# Supplementary Note: Sequential changes to an antibody Fv against a Propionibacteriales glyoxalase

Target, a glyoxalase from Propionibacteriales (possibly one domain of it): MNQVVHFEIVGADAARLQAYYAELFGWTYAVGDAVSPEVAAPGTYGFVQAGLNGGVAGGDSARTVIYVGVDDVGLALGHAERLGGKRVFGPLGTPGQLVIGQFTDPAGNLIGVAGSK

Starting antibody, heavy then light variable domain, each numbered sequentially from its own first residue: VH: DVQLQESGPSLVKPSQTLSLTCSVTGDSISNSIWSWIRKFPGNRLEYMGYVASFGFISYNPSLKSRISITRDTSKNQYYLDLNSVTTEDTATYYCANNMLRYWGQGTLVTVSA VL: DIVLTQSPATLSVTPGNSVSLSCRASQSVARALHWYQQKSHESPRLLIKAMSTRVSGIPSRFSGSGSGTDFTLSINSVETEDFGMYFCQQGLGGPWTFGGGTKLEIK

The predicted pose of the binder on its target:
Amino acid sequence: MNQVVHFEIVGADAARLQAYYAELFGWTYAVGDAVSPEVAAPGTYGFVQAGLNGGVAGGDSARTVIYVGVDDVGLALGHAERLGGKRVFGPLGTPGQLVIGQFTDPAGNLIGVAGSK
Amino acid sequence: DVQLQESGPSLVKPSQTLSLTCSVTGDSISNSIWSWIRKFPGNRLEYMGYVASFGFISYNPSLKSRISITRDTSKNQYYLDLNSVTTEDTATYYCANNMLRYWGQGTLVTVSA
Amino acid sequence: DIVLTQSPATLSVTPGNSVSLSCRASQSVARALHWYQQKSHESPRLLIKAMSTRVSGIPSRFSGSGSGTDFTLSINSVETEDFGMYFCQQGLGGPWTFGGGTKLEIK
Repeated sequence: MNQVVHFEIVGADAARLQAYYAELFGWTYAVGDAVSPEVAAPGTYGFVQAGLNGGVAGGDSARTVIYVGVDDVGLALGHAERLGGKRVFGPLGTPGQLVIGQFTDPAGNLIGVAGSK
Repeated sequence: DVQLQESGPSLVKPSQTLSLTCSVTGDSISNSIWSWIRKFPGNRLEYMGYVASFGFISYNPSLKSRISITRDTSKNQYYLDLNSVTTEDTATYYCANNMLRYWGQGTLVTVSA
Repeated sequence: DIVLTQSPATLSVTPGNSVSLSCRASQSVARALHWYQQKSHESPRLLIKAMSTRVSGIPSRFSGSGSGTDFTLSINSVETEDFGMYFCQQGLGGPWTFGGGTKLEIK
């Protein structure tokens, strides 16, 4: 059974969104760049440990995304497509370290996958 | 029970690269955020940067042209490289994890001719 | 960078008395303000996270309060092991930054 390993919350004004959850939930952020602009706008990714690791970041549309851990991101994305989903991006990253991708399920929900290859 | 331990040279010459290793036990470095912090003479603390899950990296802008933070998950270690050091880089260097909850004991690095 | 200004720079206290240490931020850091103790020859020790949450194992005489830009670390009935440096740190904006510290010393 594959596990959820990361979450992301994205909005147009990253700093305001980060301050919102810092006030509401006491979250603290290590701010930097995402792996790719496909994930979040440069310089806006606020990494947080809130039980599950996550990010609060900037982007052109508001969204919440979960990432599911998989053995092979490319194979998982291909399988998601055969089941009626649509690839959004990926695989992106460095095999042996971190590879990610995103797809929409048949209902249009945005879902991420992450793995070492 | 996470433990962090810094290792590397205690003396580095100006213009060389300062290279430190943080060895981690009790947790996998593929999880969480892994930081470097330094303390200058006179008790000033500076956050240098991190590497985190999903390979996120962030550097203090004051260092970004000289700093590299990398990891080796197979050895459960992460590393600091600081290029082109000067005597102003003399400090005690700490590795730390979990939003600075767990700290190594620190290692003094002196930059001197 | 968000500047954290700690005051006083040095605070002399007789054991048994209570003290308050101030940290002021140049802009709001919400609740993302943390307090550390550093005794001689030791690593920093996290005392209070997210303004007011005491970390497991920290004595109840330590408490944090404040909001946004003005934060206070209170030590009720100071003990001899409490002497040392205290730092605040913000975890919201730009690179994380630390205050200049308050030295707590015996009067």

All structures and all effects on binding described here are computed; none is measured.

## 1. Light A30P

The affinity flag for light A30P is down, with a large predicted loss, and the parent sequence stands. Ala30 sits in CDR-L1, where its small side chain packs against the target's Ala22 and Glu23. With Pro30, the model finds no dependable placement for the residue, so those contacts cannot be counted on. Proline's rigid ring may suit this spot less well than alanine's compact methyl group.

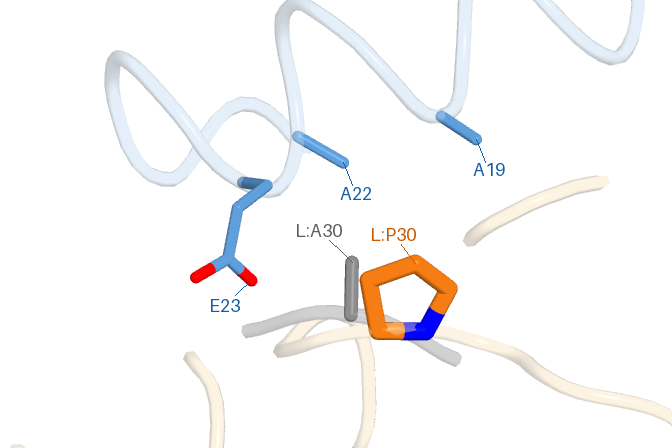
Light A30P, with the old side chain in gray, the new one in orange and the target's Ala19, Ala22 and Glu23 in blue. Each close-up shows one of several predicted models, with close polar atoms joined by dashes; the text follows the consensus of the predictions, so the two can differ.

## 2. Heavy F56I/light H34A

The paired change heavy F56I/light H34A is predicted to be binding-neutral, and the parent sequence is kept. In CDR-H2, Phe56 packs on the target's Ala34, Val35, Tyr45 and Phe47; Ile56 keeps only Tyr45 and Phe47. In CDR-L1, His34 hydrogen-bonds to and packs on the target's Thr28, whereas Ala34 makes no lasting contact. Elsewhere, heavy Phe54 gains Ile100 but loses Val5, and heavy Met99 loses Thr28. Isoleucine is still greasy enough to cover part of the aromatic patch, which may limit the cost, but the contacts do not fully explain the level result.

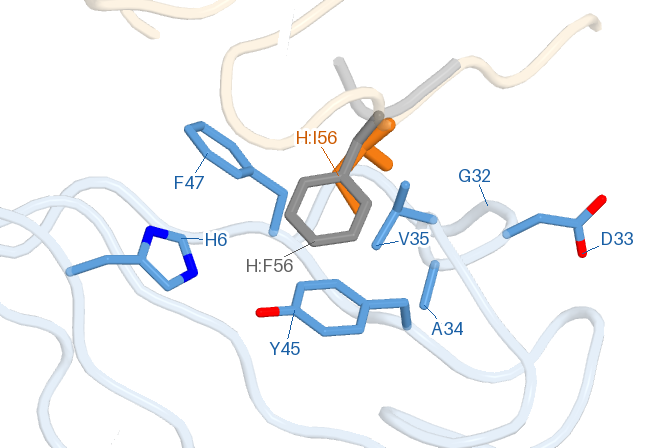
Heavy F56I, drawn with the target's His6, Gly32, Asp33, Ala34, Val35, Tyr45 and Phe47.

## 3. Heavy S32L/heavy F54L

The takeaway for heavy S32L/F54L is that predicted binding deteriorates, and neither change is retained. Ser32, in CDR-H1, hydrogen-bonds to the target's Gln49. Phe54, in CDR-H2, packs into a group formed by Val5, His6, Tyr67, Leu98 and Ala114. Neither leucine is placed with any certainty. Leucine cannot replace serine's hydrogen bond, and it lacks the aromatic ring of phenylalanine; either shortfall may contribute, and the pair does not separate them.

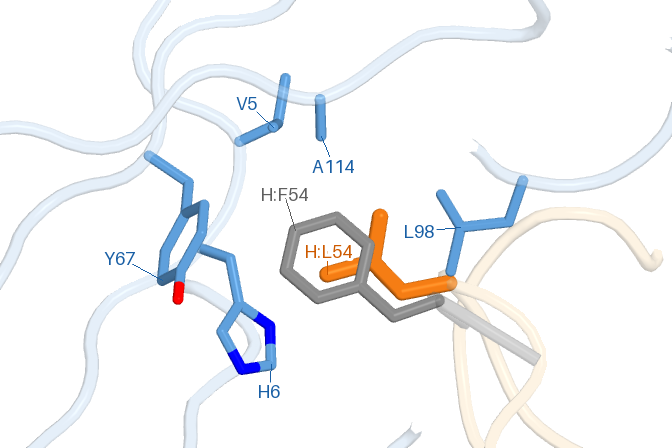
Heavy F54L, drawn with the target's Val5, His6, Tyr67, Leu98 and Ala114.

## 4. Heavy Y50R/light L92F

The entry for heavy Y50R/light L92F lists its predicted effect on binding as null, so the parent sequence remains. Tyr50, in CDR-H2, packs on the target's Ala30 and hydrogen-bonds to its backbone; Arg50 keeps only the packing. Leu92, in CDR-L3, packs on Gln18, Ala19 and Tyr29, while Phe92 holds no steady contact. The whole pose shifts. Heavy Asn31 gains a hydrogen bond from its backbone to Gln49 as heavy Ser32 loses its own to that residue. Heavy Phe54 trades Val5 for Ile100, and heavy Phe56 trades Ala34 for Ala30. These exchanges may roughly offset the losses.

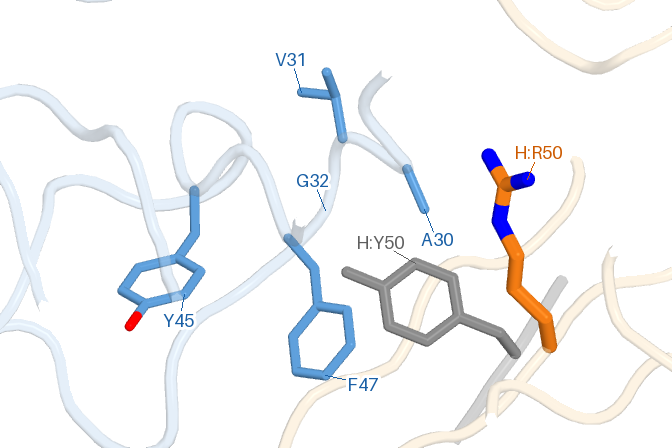
Heavy Y50R, drawn with the target's Ala30, Val31, Gly32, Tyr45 and Phe47.

## 5. Heavy I33S/light A30G

For the heavy I33S/light A30G design, predicted affinity falls relative to the parent sequence, which is therefore retained. Ile33, in CDR-H1, packs on the target's Phe47, and light Ala30 packs on Ala22 and Glu23. The model is unsure where either replacement sits. Both changes remove nonpolar surface, which may weaken the packing, but the pair does not show which one matters more.

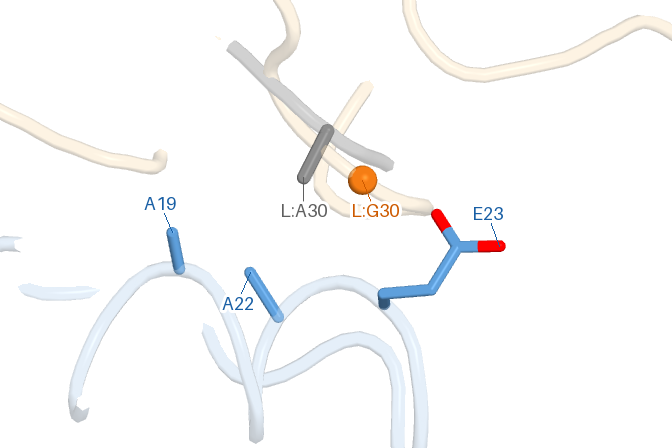
Light A30G, drawn with the target's Ala19, Ala22 and Glu23.

## 6. Heavy Y50R

Heavy Y50R, now on its own, is placed far below the parent sequence in predicted binding and is set aside. Tyr50 in CDR-H2 both packs on the target's Ala30 and bonds to that residue's backbone. Here Arg50 has no reliable position, unlike in the shifted pose seen when L92F accompanies it. A long, charged side chain may be a poor exchange for tyrosine beside a small nonpolar alanine, though the contacts do not explain why the paired design fares better.

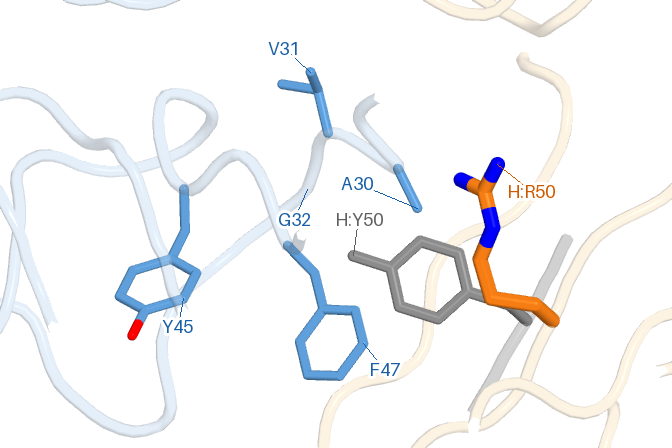
Heavy Y50R as a single change, drawn with the target's Ala30, Val31, Gly32, Tyr45 and Phe47.

## 7. Heavy I33R/light R31K

The affinity flag for heavy I33R/light R31K is down, and the predicted drop is large; the parent sequence is unchanged. Heavy Ile33 packs on the target's Phe47. Light Arg31, in CDR-L1, hydrogen-bonds to the backbone of Glu23 and packs on Glu23 and Gly26. Neither Arg33 nor Lys31 has a trustworthy position. Lysine preserves the positive charge near Glu23, so a charged arginine facing aromatic Phe47 may be the greater burden, but the pair leaves this open.

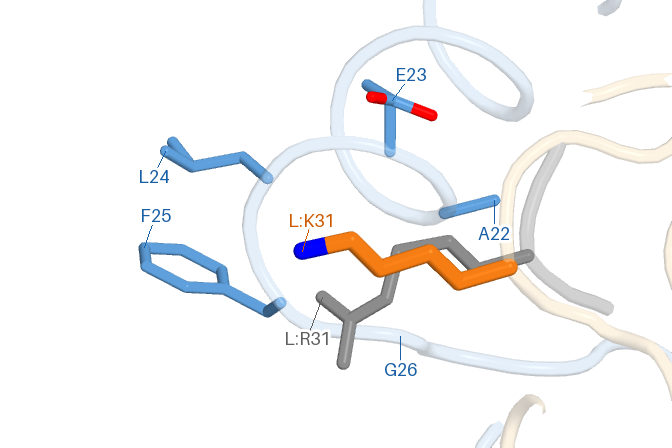
Light R31K, drawn with the target's Ala22, Glu23, Leu24, Phe25 and Gly26.

## 8. Heavy I33S/heavy G55Q

The paired change heavy I33S/G55Q is a large predicted gain for binding, and both residues enter the new parent sequence. Ile33 packs on the target's Phe47; Ser33 instead hydrogen-bonds to Gln49. In CDR-H2, Gly55 only brushes Leu98, while Gln55 packs on it. Heavy Tyr50 exchanges its bond to the Ala30 backbone for packing on Phe47. Heavy Phe54 gains Ile100 and loses Val5, Phe56 gains Ala30, and Ser32 gives up its bond to Gln49. A small polar residue near Gln49 and a longer side chain near Leu98 may both help, but their shares are not separated.

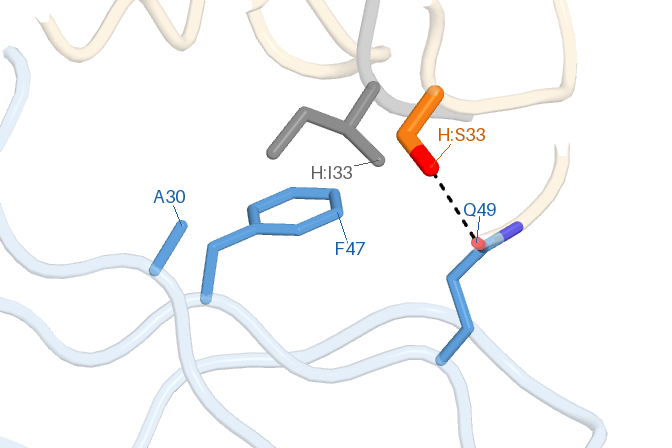
Heavy I33S, drawn with the target's Ala30, Phe47 and Gln49.

## 9. Heavy S53G/light M51G

The takeaway for heavy S53G/light M51G is that predicted binding deteriorates, and the parent sequence holds. Ser53, in CDR-H2, hydrogen-bonds to the target's Asn53; Gly53 has no side chain to do so and only skims Phe47. Met51, in CDR-L2, has no steady target contact, and neither does Gly51. Two hydrogen bonds appear elsewhere, from the backbone of heavy Met99 to Gln49 and from light Ser67 to Glu23. The missing Ser53 bond may outweigh them, though M51G is not tested separately.

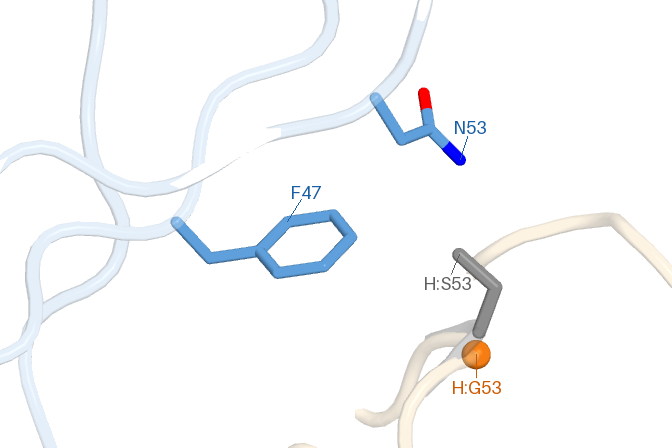
Heavy S53G, drawn with the target's Phe47 and Asn53.

## 10. Heavy F54Y/light G91R

The entry for heavy F54Y/light G91R lists its predicted effect on binding as strongly unfavorable, and neither change is kept. In the parent sequence, heavy Phe54 packs on the target's His6, Tyr67, Leu98, Ile100 and Ala114. Light Gly91, in CDR-L3, shares a backbone-to-backbone hydrogen bond with Tyr29. Both new side chains are left without a credible placement. Tyrosine brings a polar hydroxyl to a largely nonpolar group, and arginine brings bulk and charge where there was no side chain; either may be harmful.

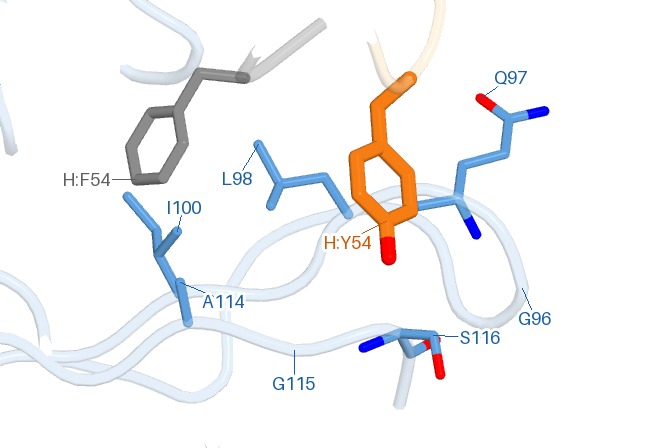
Heavy F54Y, with the variant laid onto the earlier design's pose, drawn with the target's Gly96, Gln97, Leu98, Ile100, Ala114, Gly115 and Ser116.

## 11. Light G91N

For the light G91N design, predicted affinity falls far below that of the parent sequence, which stays in place. Asn91 retains the backbone bond to the target's Tyr29 and even adds a hydrogen bond to, and packing on, Thr28. Light Ala32 also gains Thr28. In return, heavy Met99 loses Val48 and Gln49, and light Arg31 loses its bond to the Glu23 backbone. The added side chain may crowd this position and disturb its neighbors, since the local contacts alone would not suggest so large a drop.

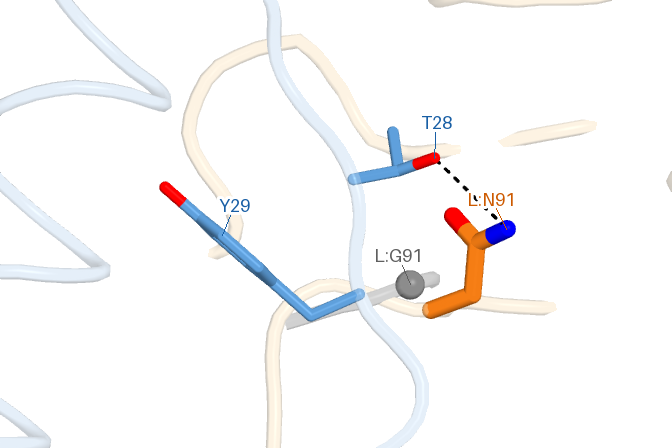
Light G91N, drawn with the target's Thr28 and Tyr29.

## 12. Heavy S33R/light R31L

Heavy S33R/light R31L is placed far below the parent sequence in predicted binding, and the parent is retained. Heavy Ser33 hydrogen-bonds to the target's Gln49. Light Arg31 bonds to the backbones of Glu23 and Leu24 and packs on Glu23 and Gly26. Neither Arg33 nor Leu31 settles into a convincing position. Leucine can make no side-chain hydrogen bond, and arginine is much larger than serine; both may contribute, and the design cannot apportion the loss.

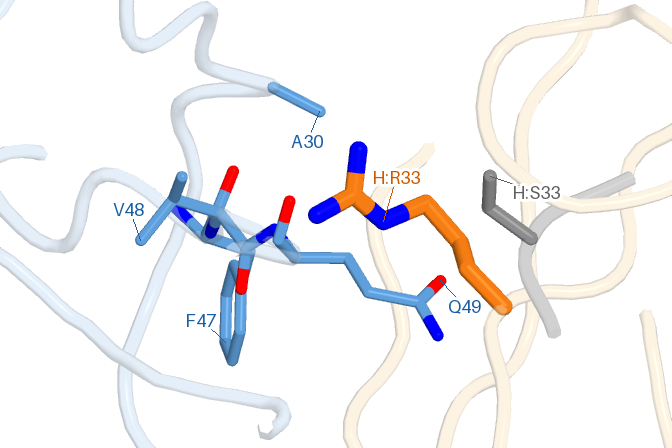
Heavy S33R, drawn with the target's Ala30, Phe47, Val48 and Gln49.

## 13. Heavy S58G

The affinity flag for heavy S58G is down, by a wide predicted margin, and Ser58 stays. This CDR-H2 serine hydrogen-bonds to the backbone of the target's Val31, while Gly58 merely grazes that residue. Heavy Phe56 also loses Ala30, Val31 and Gly32. Some contacts are gained: heavy Ser32 bonds to Gln49, Tyr50 bonds to the Ala30 backbone, and Gln55 packs on Gln97. Losing the serine's polar group, together with Phe56's contacts, may account for the drop.

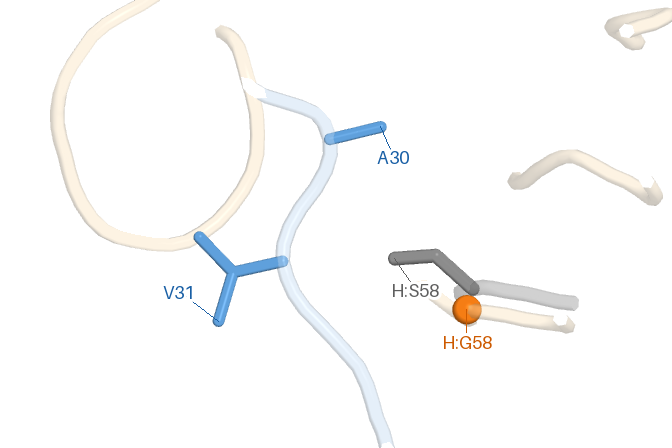
Heavy S58G, drawn with the target's Ala30 and Val31.

## 14. Heavy Y50T

The change heavy Y50T is a predicted gain for binding, and Thr50 joins the parent sequence. Tyr50 packs on the target's Ala30 and Phe47; the smaller Thr50 keeps Ala30 alone. Heavy Asn31 gains a backbone hydrogen bond to Asn53, and heavy Phe54 gains both packing on Val35 and a backbone-to-backbone bond with it. Against this, Phe54 loses Ala114, heavy Met99 loses Val48, and light Trp96 loses Thr28. The smaller side chain may let neighboring residues settle more favorably.

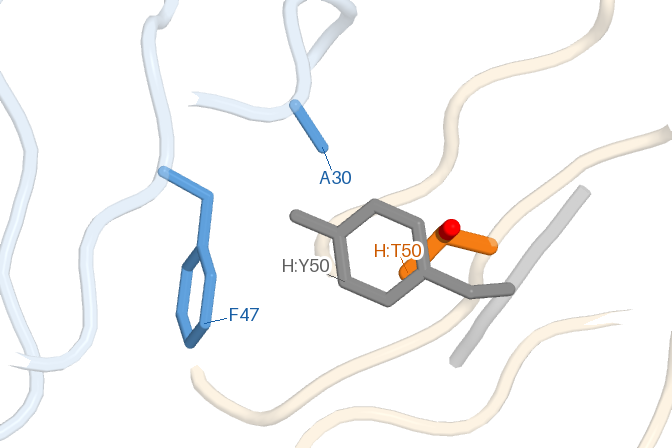
Heavy Y50T, drawn with the target's Ala30 and Phe47.

## 15. Heavy S58G/light M51G

The takeaway for heavy S58G/light M51G is that predicted binding improves, and both changes are carried forward. Ser58 again gives up its bond to the backbone of the target's Val31, and Gly58 only lightly meets Val31 and Gly32. Light residue 51 has no steady contact before or after. Light Ser67, in the framework, gains a hydrogen bond to Glu23. That new polar contact may help, but the contacts do not settle why S58G is tolerated here, beside Thr50 and Gly51, and not earlier beside Tyr50 and Met51.

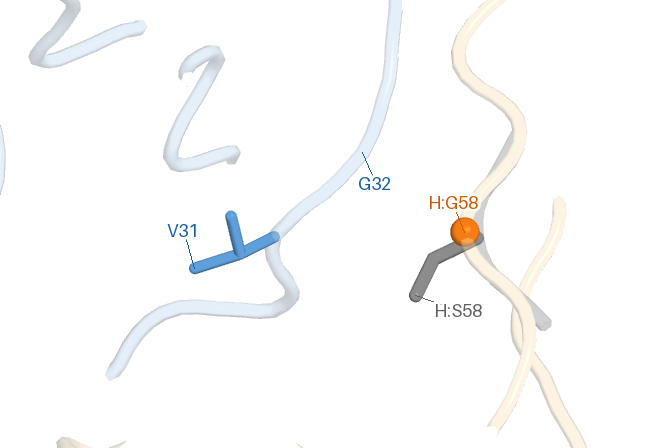
Heavy S58G in the Thr50 background, drawn with the target's Val31 and Gly32.

## 16. Heavy F56A/light A50H

The entry for heavy F56A/light A50H lists its predicted effect on binding as strongly unfavorable, and the parent sequence is unchanged. Heavy Phe56 packs on the target's Ala30, Val31, Gly32, Tyr45 and Phe47, but Ala56 reaches only the last two. In CDR-L2, Ala50 packs on Gly26, while His50 hydrogen-bonds to that residue's backbone. Heavy Phe54 loses its packing on and backbone bond with Val35 but gains Ala114; heavy Met99 gains Phe47, and light Arg31 no longer packs on Glu23. Alanine's small size may leave much of Phe56's surface unreplaced, though A50H may also contribute.

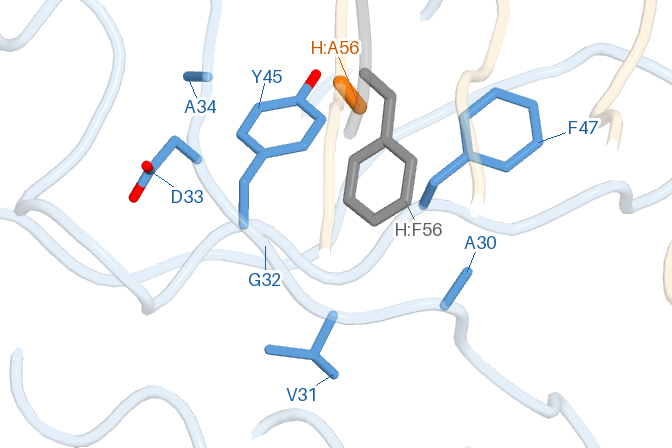
Heavy F56A, drawn with the target's Ala30, Val31, Gly32, Asp33, Ala34, Tyr45 and Phe47.

## Overall best design

The best design is heavy S58G/light M51G, built on heavy I33S, G55Q and Y50T. It is predicted to bind far better than the starting antibody: VH: DVQLQESGPSLVKPSQTLSLTCSVTGDSISNSSWSWIRKFPGNRLEYMGTVASFQFIGYNPSLKSRISITRDTSKNQYYLDLNSVTTEDTATYYCANNMLRYWGQGTLVTVSA VL: DIVLTQSPATLSVTPGNSVSLSCRASQSVARALHWYQQKSHESPRLLIKAGSTRVSGIPSRFSGSGSGTDFTLSINSVETEDFGMYFCQQGLGGPWTFGGGTKLEIK

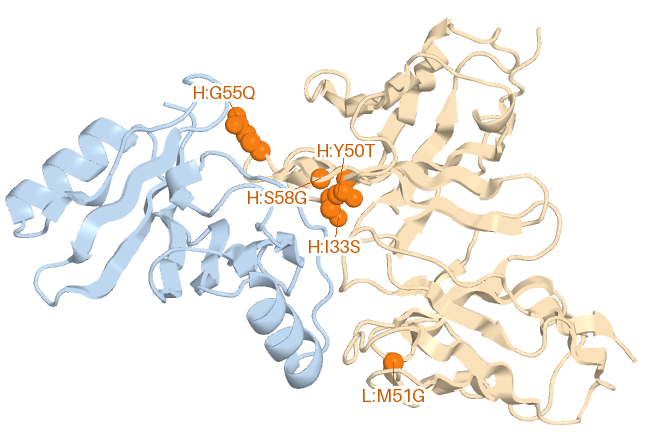
The whole final complex, with the target in pale blue, the binder in pale orange and the side chains that differ from the start as orange spheres.

## What this target wants from a binder

The predictions favor a heavy chain that carries aromatic side chains into the target's nonpolar surface. Phe54 meets His6, Val35, Tyr67, Leu98 and Ile100, and Phe56 covers Ala30 to Gly32, Tyr45 and Phe47. Large nonpolar side chains appear to suit both positions. Leucine or tyrosine at 54 and alanine at 56 accompany losses, always alongside another change, while isoleucine at 56 sits within a neutral pair.

Around this core, small polar residues seem useful: Ser33 near Gln49 and Ser53 near Asn53. Arginine at 33 is best avoided, as both designs containing it fall sharply, though each also alters light Arg31. Gln55 belongs to a strongly favorable pair. At 50, threonine is favored over tyrosine, and arginine alone is costly. Glycine at 58 depends on its surroundings.

On the light chain, the predictions favor keeping Ala30 small but not proline, Arg31 beside Glu23, and Gly91 without a side chain, since asparagine there is costly by itself. Contacts alone are an imperfect guide: some designs gain hydrogen bonds and still fall.